Shaping a nanobody against a Prevotella phosphohydrolase

The surface this nanobody covers on its target, a metal dependent phosphohydrolase from Prevotella, is largely helical, with hydrophobic side chains bordered by charged ones. All structures and outcomes described here are computed predictions, and binding has not been measured.

Target sequence: MINLNELREKATQIAIKVHKGQVDKGGHDYIYHPLRVEAKSNSFEEKIVALLHDTVEDGGIAAEYLLMLGFPQNIVNTVLAVSRREEEDYFDFIQRCKENPIGRVVKICDLEDNMDITRLNELTEKDIN

Starting nanobody: EVQLVESGGGLVQPGRSLTLSCAASGFTIDGATMGWYRQAPGKQRELVAAILFDVTNLADSVKGRFTISRDNAKNSIYLQMNSLRPEDTALYYCALQTPRSRRRAGRAYQYWGQGTQVTVSS

Here is the predicted structure of the unmutated complex.
């Protein structure tokens, strides 16, 4: 009935298009962040959320419309849960992520990728000079 | 102002094909989620097909018979309807969902066309 791998493929296509032309702080294509987060996760549901986790915040996609594209409600709810809302207190946001089993895993993977200083420090010698 | 204009409906015999068009104005459709809904008399409106970028979804009842597509140059979406059945008889609406608005703290906004009638009858 629901083919989670097919949905993962759809999520990949959406993320690629949404993040096209965006760059991270190191100057690399932003799309590699959700791809690395997806690679750190295990279940198909976690992978789908990982691929989509910045599309609401950075890409302007209304998560409610993912239902129209065939994503189940629990996945859409999780994408919303891991998307920080405007003017939201950071502690409240983190508590929301922790309360969602899929969202908790994805947020941990997200934080690990964001803290990869080797990738971010590649240009440090240029910046210091 | 955003406007959606559907066309291409009509009366056809079972087993035949129709192509519906929805032309958008006032908004560039690239990056918007768009779709086709239908409503038969006395029934609730139901989603038929949706598209975002190249990603599509079709209702189970029309899979294998209908196809949704988008033409950014014409700012339009299409619904190709093959192997039409009497139960496909309905008023077909185009819908467009905007990206989140800054004014609405990330809420999306939805627009509808006025609909085009498809009647499948002997």
């Amino acid at each position: 009935m629901i083919n989670l791998n097919e949905l993962r493929e759809k999520a990949t296509q959406i993320a690629i298009k949404v993040h096209k032309g965006q760059v991270d702080k190191g100057g690399h294509d932003y799309i590699y962040h959700p791809l690395r987060v997806e690679a750190k996760s295990n279940s198909f549901e976690e992978k789908i959320v990982a691929l989509l986790h910045d599309t609401v915040e950075d890409g302007g996609i209304a998560a409610e419309y993912l239902l129209m594209l065939g994503f189940p409600q629990n996945i859409v709810n999780t994408v919303l849960a891991v998307s920080r809302r405007e003017e939201e207190d950071y502690f409240d946001f983190i508590q929301r992520c922790k309360e969602n089993p899929i969202g908790r895993v994805v947020k941990i993977c997200d934080l690990e990728d964001n803290m990869d200083i080797t990738r971010l420090n590649e240009l440090t010698e240029k910046d210091i000079n | 102002e955003v406007q959606l204009v559907e066309s291409g409906g009509g009366l056809v015999q079972p087993g035949r094909s129709l192509t519906l068009s929805c032309a958008a104005s006032g908004f560039t459709i690239d990056g918007a989620t768009m779709g086709w809904y239908r409503q038969a008399p006395g029934k609730q409106r139901e989603l038929v097909a949706a598209i975002l970028f190249d990603v599509t979804n079709l209702a189970d009842s029309v899979k294998g018979r209908f196809t949704i597509s988008r033409d950014n140059a014409k700012n339009s979406i299409y619904l190709q309807m093959n192997s039409l059945r009497p139960e496909d008889t309905a008023l077909y609406y185009c819908a467009l969902q905007t990206p989140r608005s800054r004014r609405r703290a990330g809420r999306a906004y939805q627009y509808w066309g006025q609909g085009t009638q498809v009647t499948v009858s002997s």

Residues are numbered sequentially along each chain, not by an antibody scheme. Initially, the binder's CDR2 loop lies along the target helix spanning Lys10 to Val18, while all three CDR loops and part of the framework gather around target Tyr65, Met68 and Leu69. Each variant is made from, and compared with, the parent sequence, meaning the best design so far.

The first variant, p.Thr56Asn with p.Tyr109Phe, is predicted to bind far more weakly. In the parent sequence, binder Thr56 makes a backbone hydrogen bond to target Lys10, and binder Tyr109 grazes target Tyr65. The variant cannot be placed reliably, which these modest contacts do not explain.

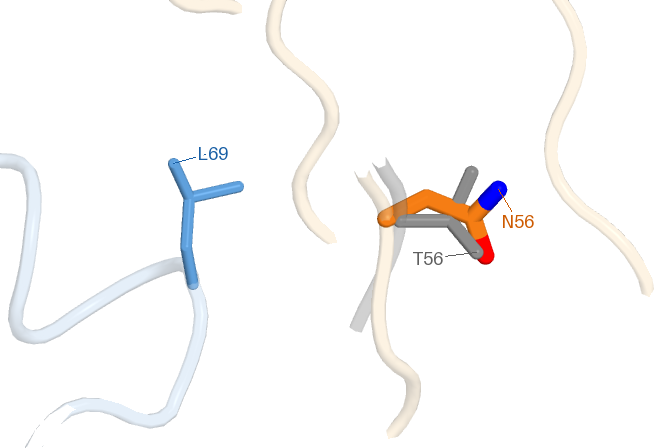
Binder p.Thr56Asn is overlaid on the parent pose near target Leu69, with the old side chain gray, the new one orange and the target blue. Here and below, any dashes link polar atoms that lie close in one sampled model; some don't hold up in repeat predictions, and the text doesn't count them.

Combining p.Gly31Trp, p.Thr56Glu, p.Gln97Met and p.Pro99Gln leaves predicted binding about unchanged. The nanobody sits differently, however: its residue 97 leaves target Tyr65 and Met68, and the new tryptophan lies against target Ile94, Lys98, Arg104, Lys107 and Ile108. The large ring may favor another patch, without net gain, and the parent sequence stays.

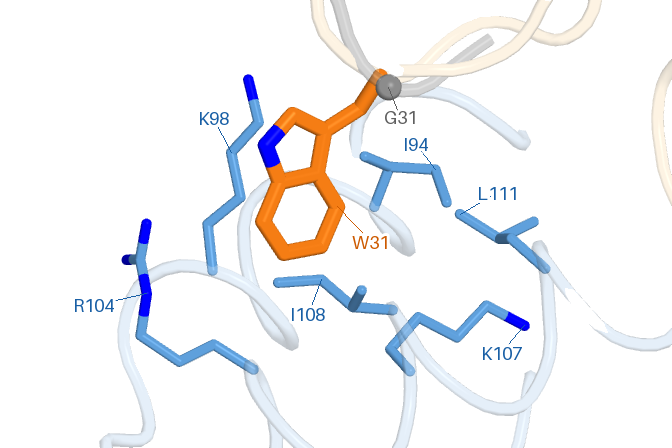
Binder p.Gly31Trp is shown among target Ile94, Lys98, Arg104 and Ile108, with the old binder overlaid on the new pose.

With p.Ala32Ser, p.Pro99Ser, p.Arg103Glu and p.Ala105Pro, computed binding goes up sharply, and all four changes enter the parent sequence. The contacts offer little explanation: binder Ser99 only brushes target Gly60 and Tyr65, binder Glu103 scarcely reaches target Glu86, and binder Arg100 loses its salt bridge to target Glu64. Because proline restricts the backbone, removing one and adding another may reshape CDR3.

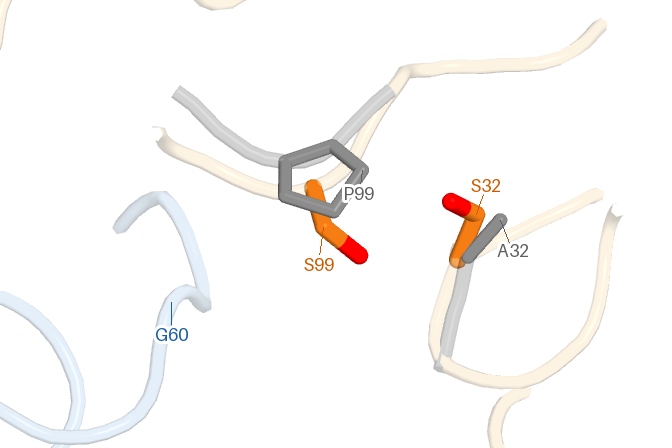
Binder p.Pro99Ser and p.Ala32Ser are shown with target Gly60.

The pair p.Thr33Ala and p.Gln97Val is predicted to bind more tightly and is carried forward. Where binder Gln97 rested against target Tyr65, valine meets Glu64, Tyr65 and Met68 and makes a backbone hydrogen bond to Tyr65. Binder Ala33 keeps target Tyr65 and Met68 but gives up Leu69, which binder Val55 now reaches, while binder Tyr37 leaves Met68. Compact nonpolar side chains plausibly suit this hydrophobic patch, though neither change is tested alone.

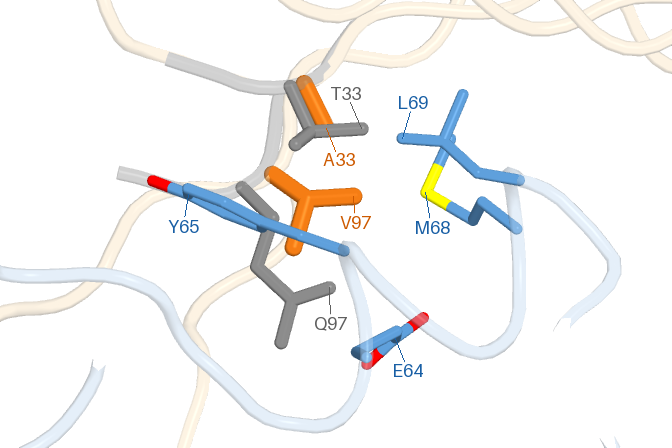
Binder p.Gln97Val and p.Thr33Ala are shown with target Glu64, Tyr65, Met68 and Leu69.

Together, p.Ala33Leu, p.Ile51Phe, p.Asn57Asp and p.Gln110Asn are predicted to destabilize the complex severely, leaving no dependable pose. Leucine may crowd target Tyr65 and Met68. Aspartate lacks the amide with which binder Asn57 can donate a hydrogen bond to the target Met68 backbone, and shortening binder Gln110 may break its hydrogen bond to target Glu64.

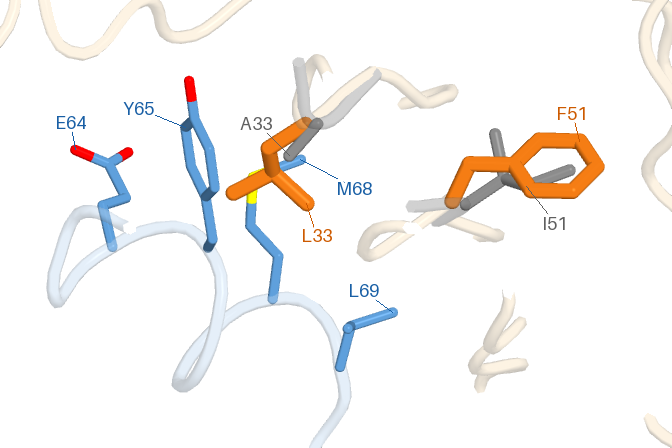
Binder p.Ala33Leu and p.Ile51Phe are overlaid on the parent pose beside target Glu64, Tyr65, Met68 and Leu69.

For p.Gly31Val, p.Ala50Ile, p.Phe53Trp and p.Val55Glu, predicted binding is greatly reduced. CDR2 abandons its site around target Ile14, Val18 and Met68. In the new pose, binder Trp53 lies near target Ile94 and binder Glu55 forms a salt bridge with target Arg104. The added bulk and charge may fit the original site poorly.

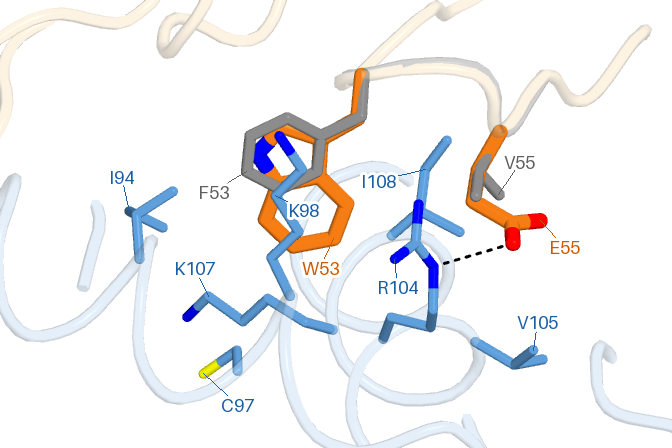
Binder p.Phe53Trp and p.Val55Glu are shown with target Ile94, Lys98, Arg104 and Ile108, with the old binder overlaid on the new pose.

A variant carrying p.Ala50Phe, p.Thr98Val, p.Arg102His and p.Gln110Lys is predicted to bind much more weakly, and its placement is uncertain. In the parent sequence, binder Arg102 forms a salt bridge with target Asp58 and hydrogen bonds to the target Glu57 backbone, roles that a shorter, mostly neutral histidine probably cannot fill. Phenylalanine may also be too large where binder Ala50 meets target Met68.

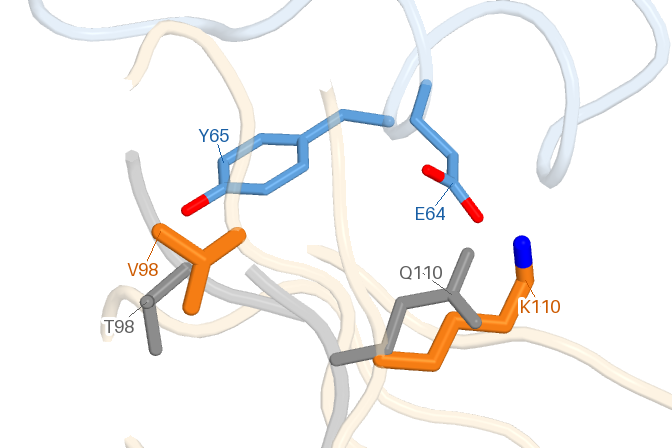
Binder p.Gln110Lys and p.Thr98Val are overlaid on the parent pose beside target Glu64 and Tyr65.

Introducing p.Ala33Val, p.Ser99Tyr, p.Pro105Lys and p.Gly106Ile sends computed binding steeply down. Yet binder Val33 still meets target Tyr65 and Met68, and binder Tyr99 keeps a backbone hydrogen bond to Tyr65 while adding target Gly60 and Ala62. The contacts do not account for the loss; replacing the adjacent proline and glycine may disturb the shape of CDR3.

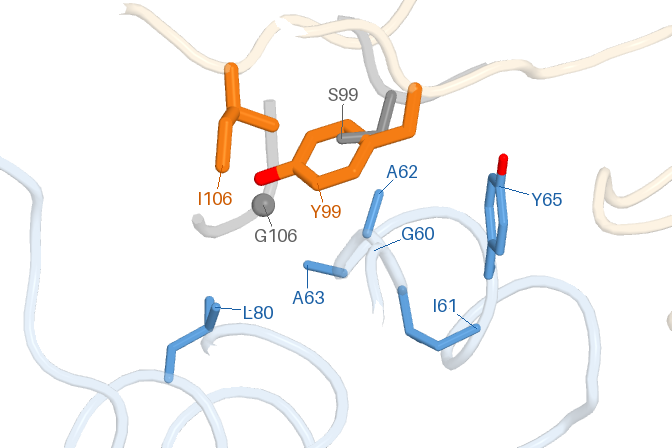
Binder p.Ser99Tyr and p.Gly106Ile are shown with target Gly60, Ala62, Tyr65 and Leu80.

The set p.Val55Gln, p.Pro105Val, p.Arg107Tyr and p.Gln110Tyr is predicted to be harmless, but is not kept. Binder Gln55 holds target Lys10 and Gln13 while losing Ile14 and Leu69, and binder Val105 gains target Leu80. Binder Tyr110 preserves the hydrogen bond to target Glu64, suggesting that another long, neutral donor can replace glutamine.

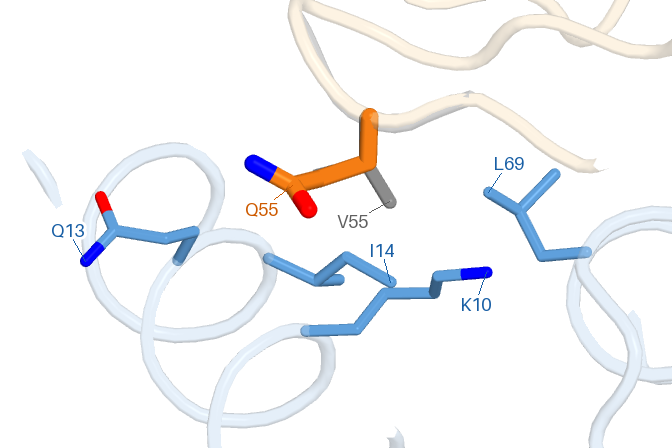
Binder p.Val55Gln is shown with target Lys10, Gln13, Ile14 and Leu69.

After p.Asp30Ser and p.Phe53Tyr, predicted binding is essentially unchanged, and the parent sequence stands. Binder residue 30 has no stable contact in either form. Binder Tyr53 loses target Ile61 but still lies against target Lys17 and Val18, so a similar aromatic ring appears sufficient.

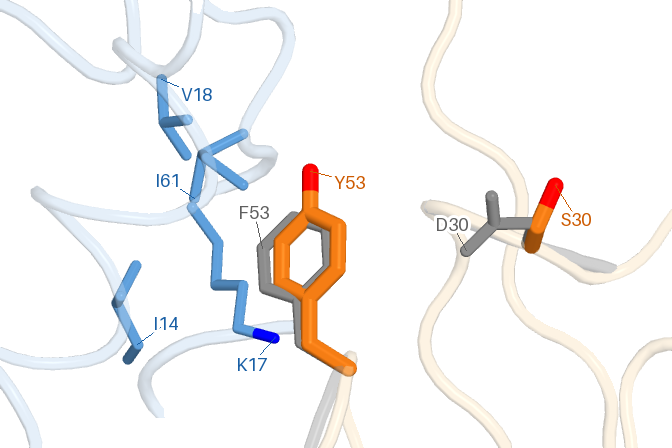
Binder p.Phe53Tyr and p.Asp30Ser are shown with target Ile14, Lys17, Val18 and Ile61.

With p.Val97Pro and p.Arg107Lys, computed binding stays about level, and neither is retained. Proline loses valine's backbone hydrogen bond and its contact with target Glu64 but still covers target Tyr65 and Met68, which suggests that the nonpolar packing matters more. Binder residue 107 gives up only a faint contact with target Ala62.

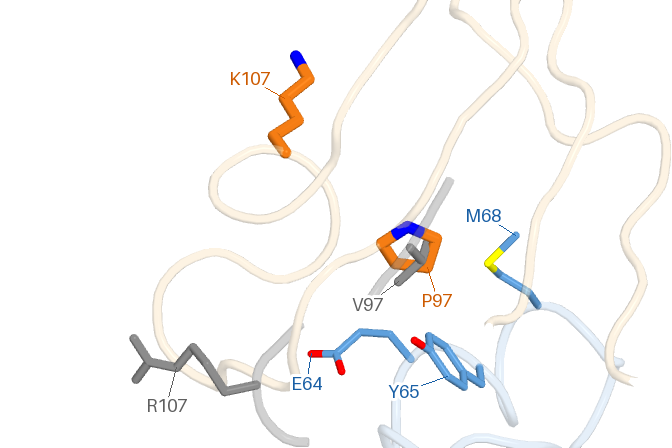
Binder p.Val97Pro and p.Arg107Lys are shown with target Glu64, Tyr65 and Met68.

The changes p.Val55Met and p.Pro105Arg are predicted to be very harmful together. Binder Met55 keeps target Lys10, Gln13 and Ile14 but loses Leu69, and binder Phe53 loses target Ile61. Arginine, like the proline before it, only skims target Val56. Both losses are tolerated in earlier variants, so the contacts leave this result unexplained.

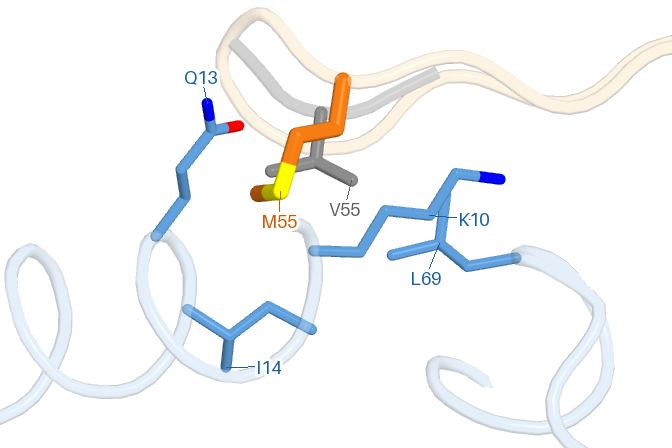
Binder p.Val55Met is shown with target Lys10, Gln13, Ile14 and Leu69.

Pairing p.Ala50Asp with p.Thr98Phe greatly reduces predicted binding, and no reliable pose emerges. Binder Ala50 sits against target Met68, where burying a carboxylate would probably be costly. Phenylalanine could also intrude where binder Thr98 lightly touches target Tyr65.

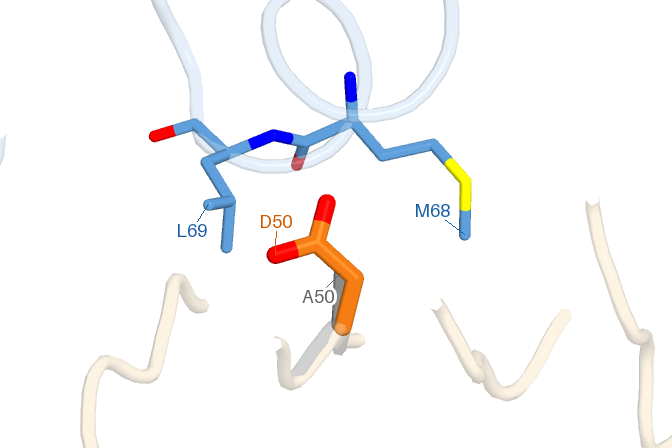
Binder p.Ala50Asp is overlaid on the parent pose beside target Met68 and Leu69.

The variant with p.Val97Tyr and p.Thr98Val is predicted to bind about as tightly as the parent sequence, which is kept. Binder Tyr97 retains packing with target Tyr65 and Met68 and the backbone hydrogen bond, so this position seems to accept a ring. Elsewhere, a new salt bridge from binder Arg102 to target Glu57 may be offset by repulsion between binder Glu103 and target Glu86.

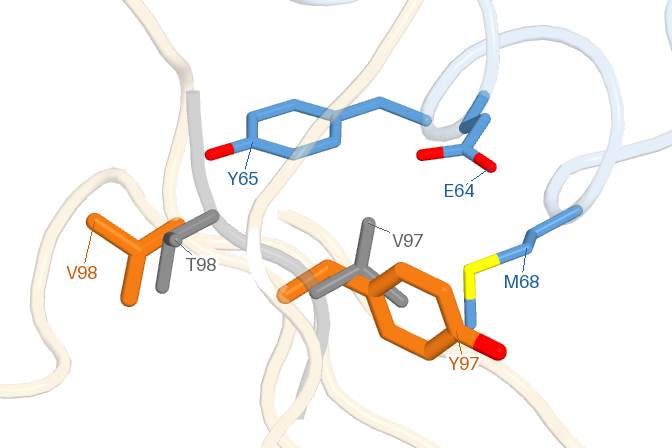
Binder p.Val97Tyr and p.Thr98Val are shown with target Glu64, Tyr65 and Met68.

Making p.Ser32Lys, p.Leu52His, p.Phe53His and p.Pro105Thr is predicted to destabilize the complex strongly, leaving its arrangement unresolved. In the parent sequence, binder Leu52 lies among target Ile14, Tyr65 and Leu69, and binder Phe53 covers target Lys17, Val18 and Ile61. Polar histidines probably suit this mostly hydrophobic surface poorly, although the other changes may contribute.

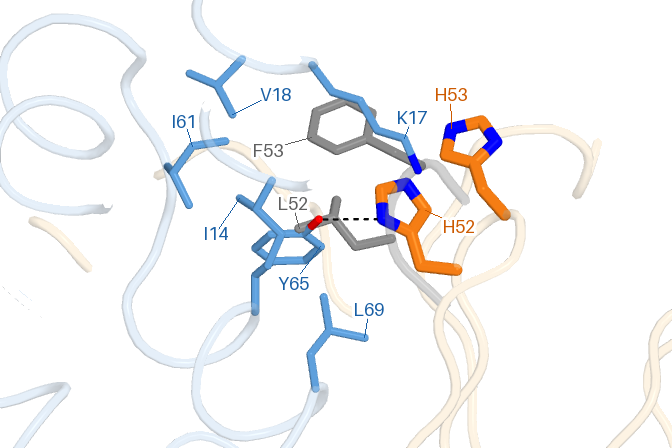
Binder p.Leu52His and p.Phe53His are shown with target Ile14, Lys17, Val18, Ile61, Tyr65 and Leu69.

With p.Ile51Gln and p.Gln110Glu, computed binding goes far down. Binder residue 51 remains at the fringe of target Leu69, but residue 110 loses its hydrogen bond and packing with target Glu64. Repulsion between the carboxylates is a likely cause, though a polar residue at 51 could also unsettle the nanobody itself.

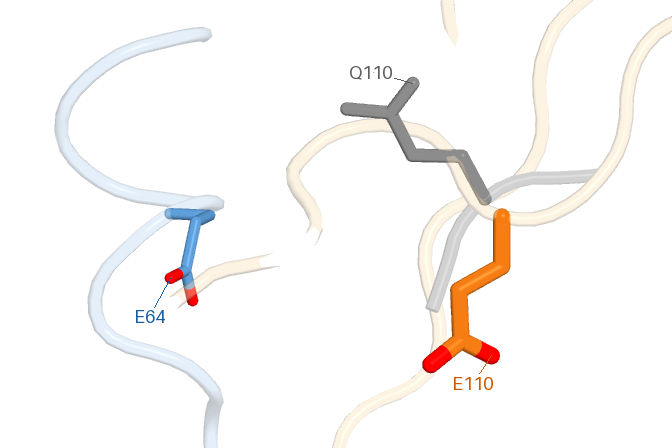
Binder p.Gln110Glu is shown with target Glu64.

The combination of p.Gly35Ala, p.Val55Leu, p.Asn57Phe and p.Ala108Glu is predicted to be very harmful and yields no trustworthy pose. Phenylalanine cannot reproduce the hydrogen bond from binder Asn57 to the target Met68 backbone, and the new glutamate may bring a like charge near target Glu64.

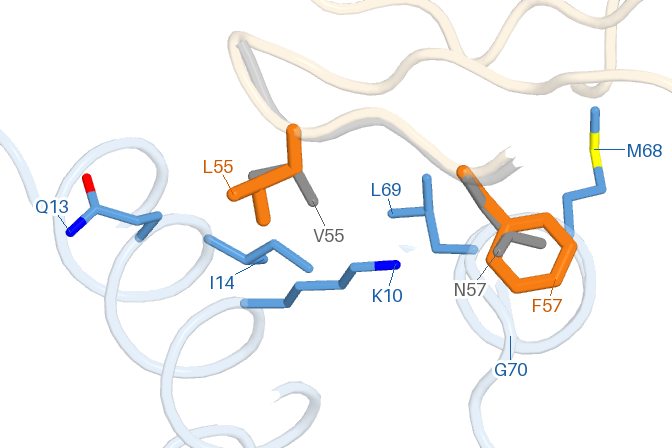
Binder p.Val55Leu and p.Asn57Phe are overlaid on the parent pose beside target Lys10, Ile14, Met68 and Leu69.

For p.Ser32Val, p.Ala33Phe, p.Thr56Trp and p.Ser99Ile, predicted binding is much reduced. Binder Phe33 gains target Leu69, but the pose shifts: binder Leu52, Phe53 and Val97 lose target Tyr65, Ile61 and Met68, respectively, and binder residue 99 loses its backbone hydrogen bond to Tyr65. The larger side chains may wedge the surfaces apart.

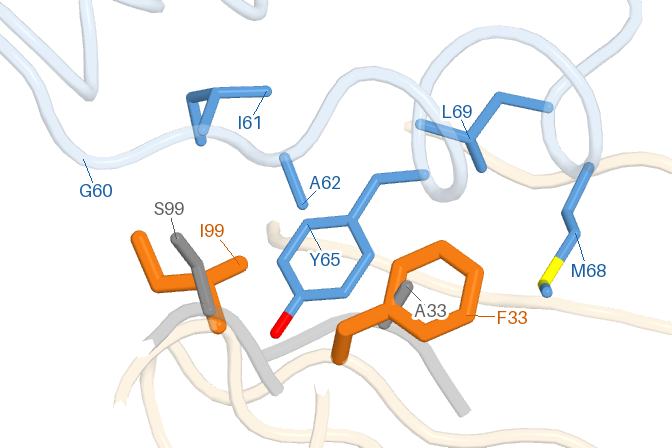
Binder p.Ala33Phe and p.Ser99Ile are shown with target Ala62, Tyr65, Met68 and Leu69.

The best design overall carries p.Ala32Ser, p.Thr33Ala, p.Gln97Val, p.Pro99Ser, p.Arg103Glu and p.Ala105Pro. It is predicted to bind far more tightly than the starting nanobody, and its interface is modelled with confidence.

Final sequence: EVQLVESGGGLVQPGRSLTLSCAASGFTIDGSAMGWYRQAPGKQRELVAAILFDVTNLADSVKGRFTISRDNAKNSIYLQMNSLRPEDTALYYCALVTSRSRERPGRAYQYWGQGTQVTVSS

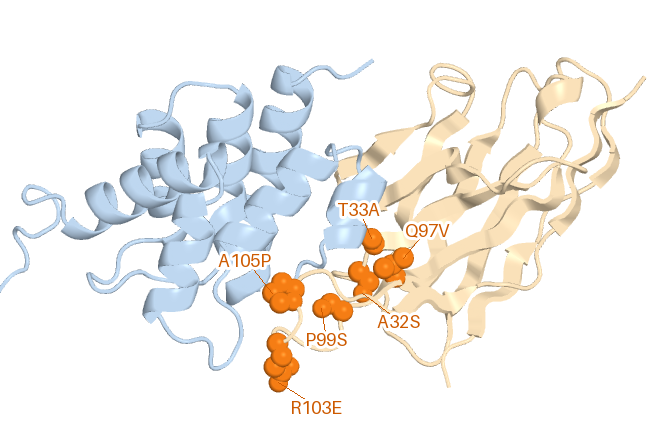
The whole final complex is shown with the target pale blue, the binder pale orange and the side chains that differ from the start as orange spheres.

The predictions favor a binder that fits closely around target Tyr65, Met68 and Leu69. This means alanine at binder positions 33 and 50, and a side chain capable of nonpolar packing at 97, where valine, proline and tyrosine fare similarly. In CDR2 they favor hydrophobic Leu52, phenylalanine or tyrosine at 53, and valine or glutamine at 55. Around this core, binder Asp54 pairs with target Lys17, binder Asn57 bonds to the target Met68 backbone, binder Arg102 meets target Glu57 and Asp58, and glutamine or tyrosine at binder 110 bonds to target Glu64. The preferred CDR3 has serine at 99 and proline at 105, with valine tolerated at the latter.

The predictions disfavor bulk at binder 33 or 50, histidines at 52 and 53, replacement of Asn57, and negative charge facing target Met68 or Glu64. Since every variant carries several changes, these preferences are inferences about single positions, and added contact does not by itself mean tighter predicted binding.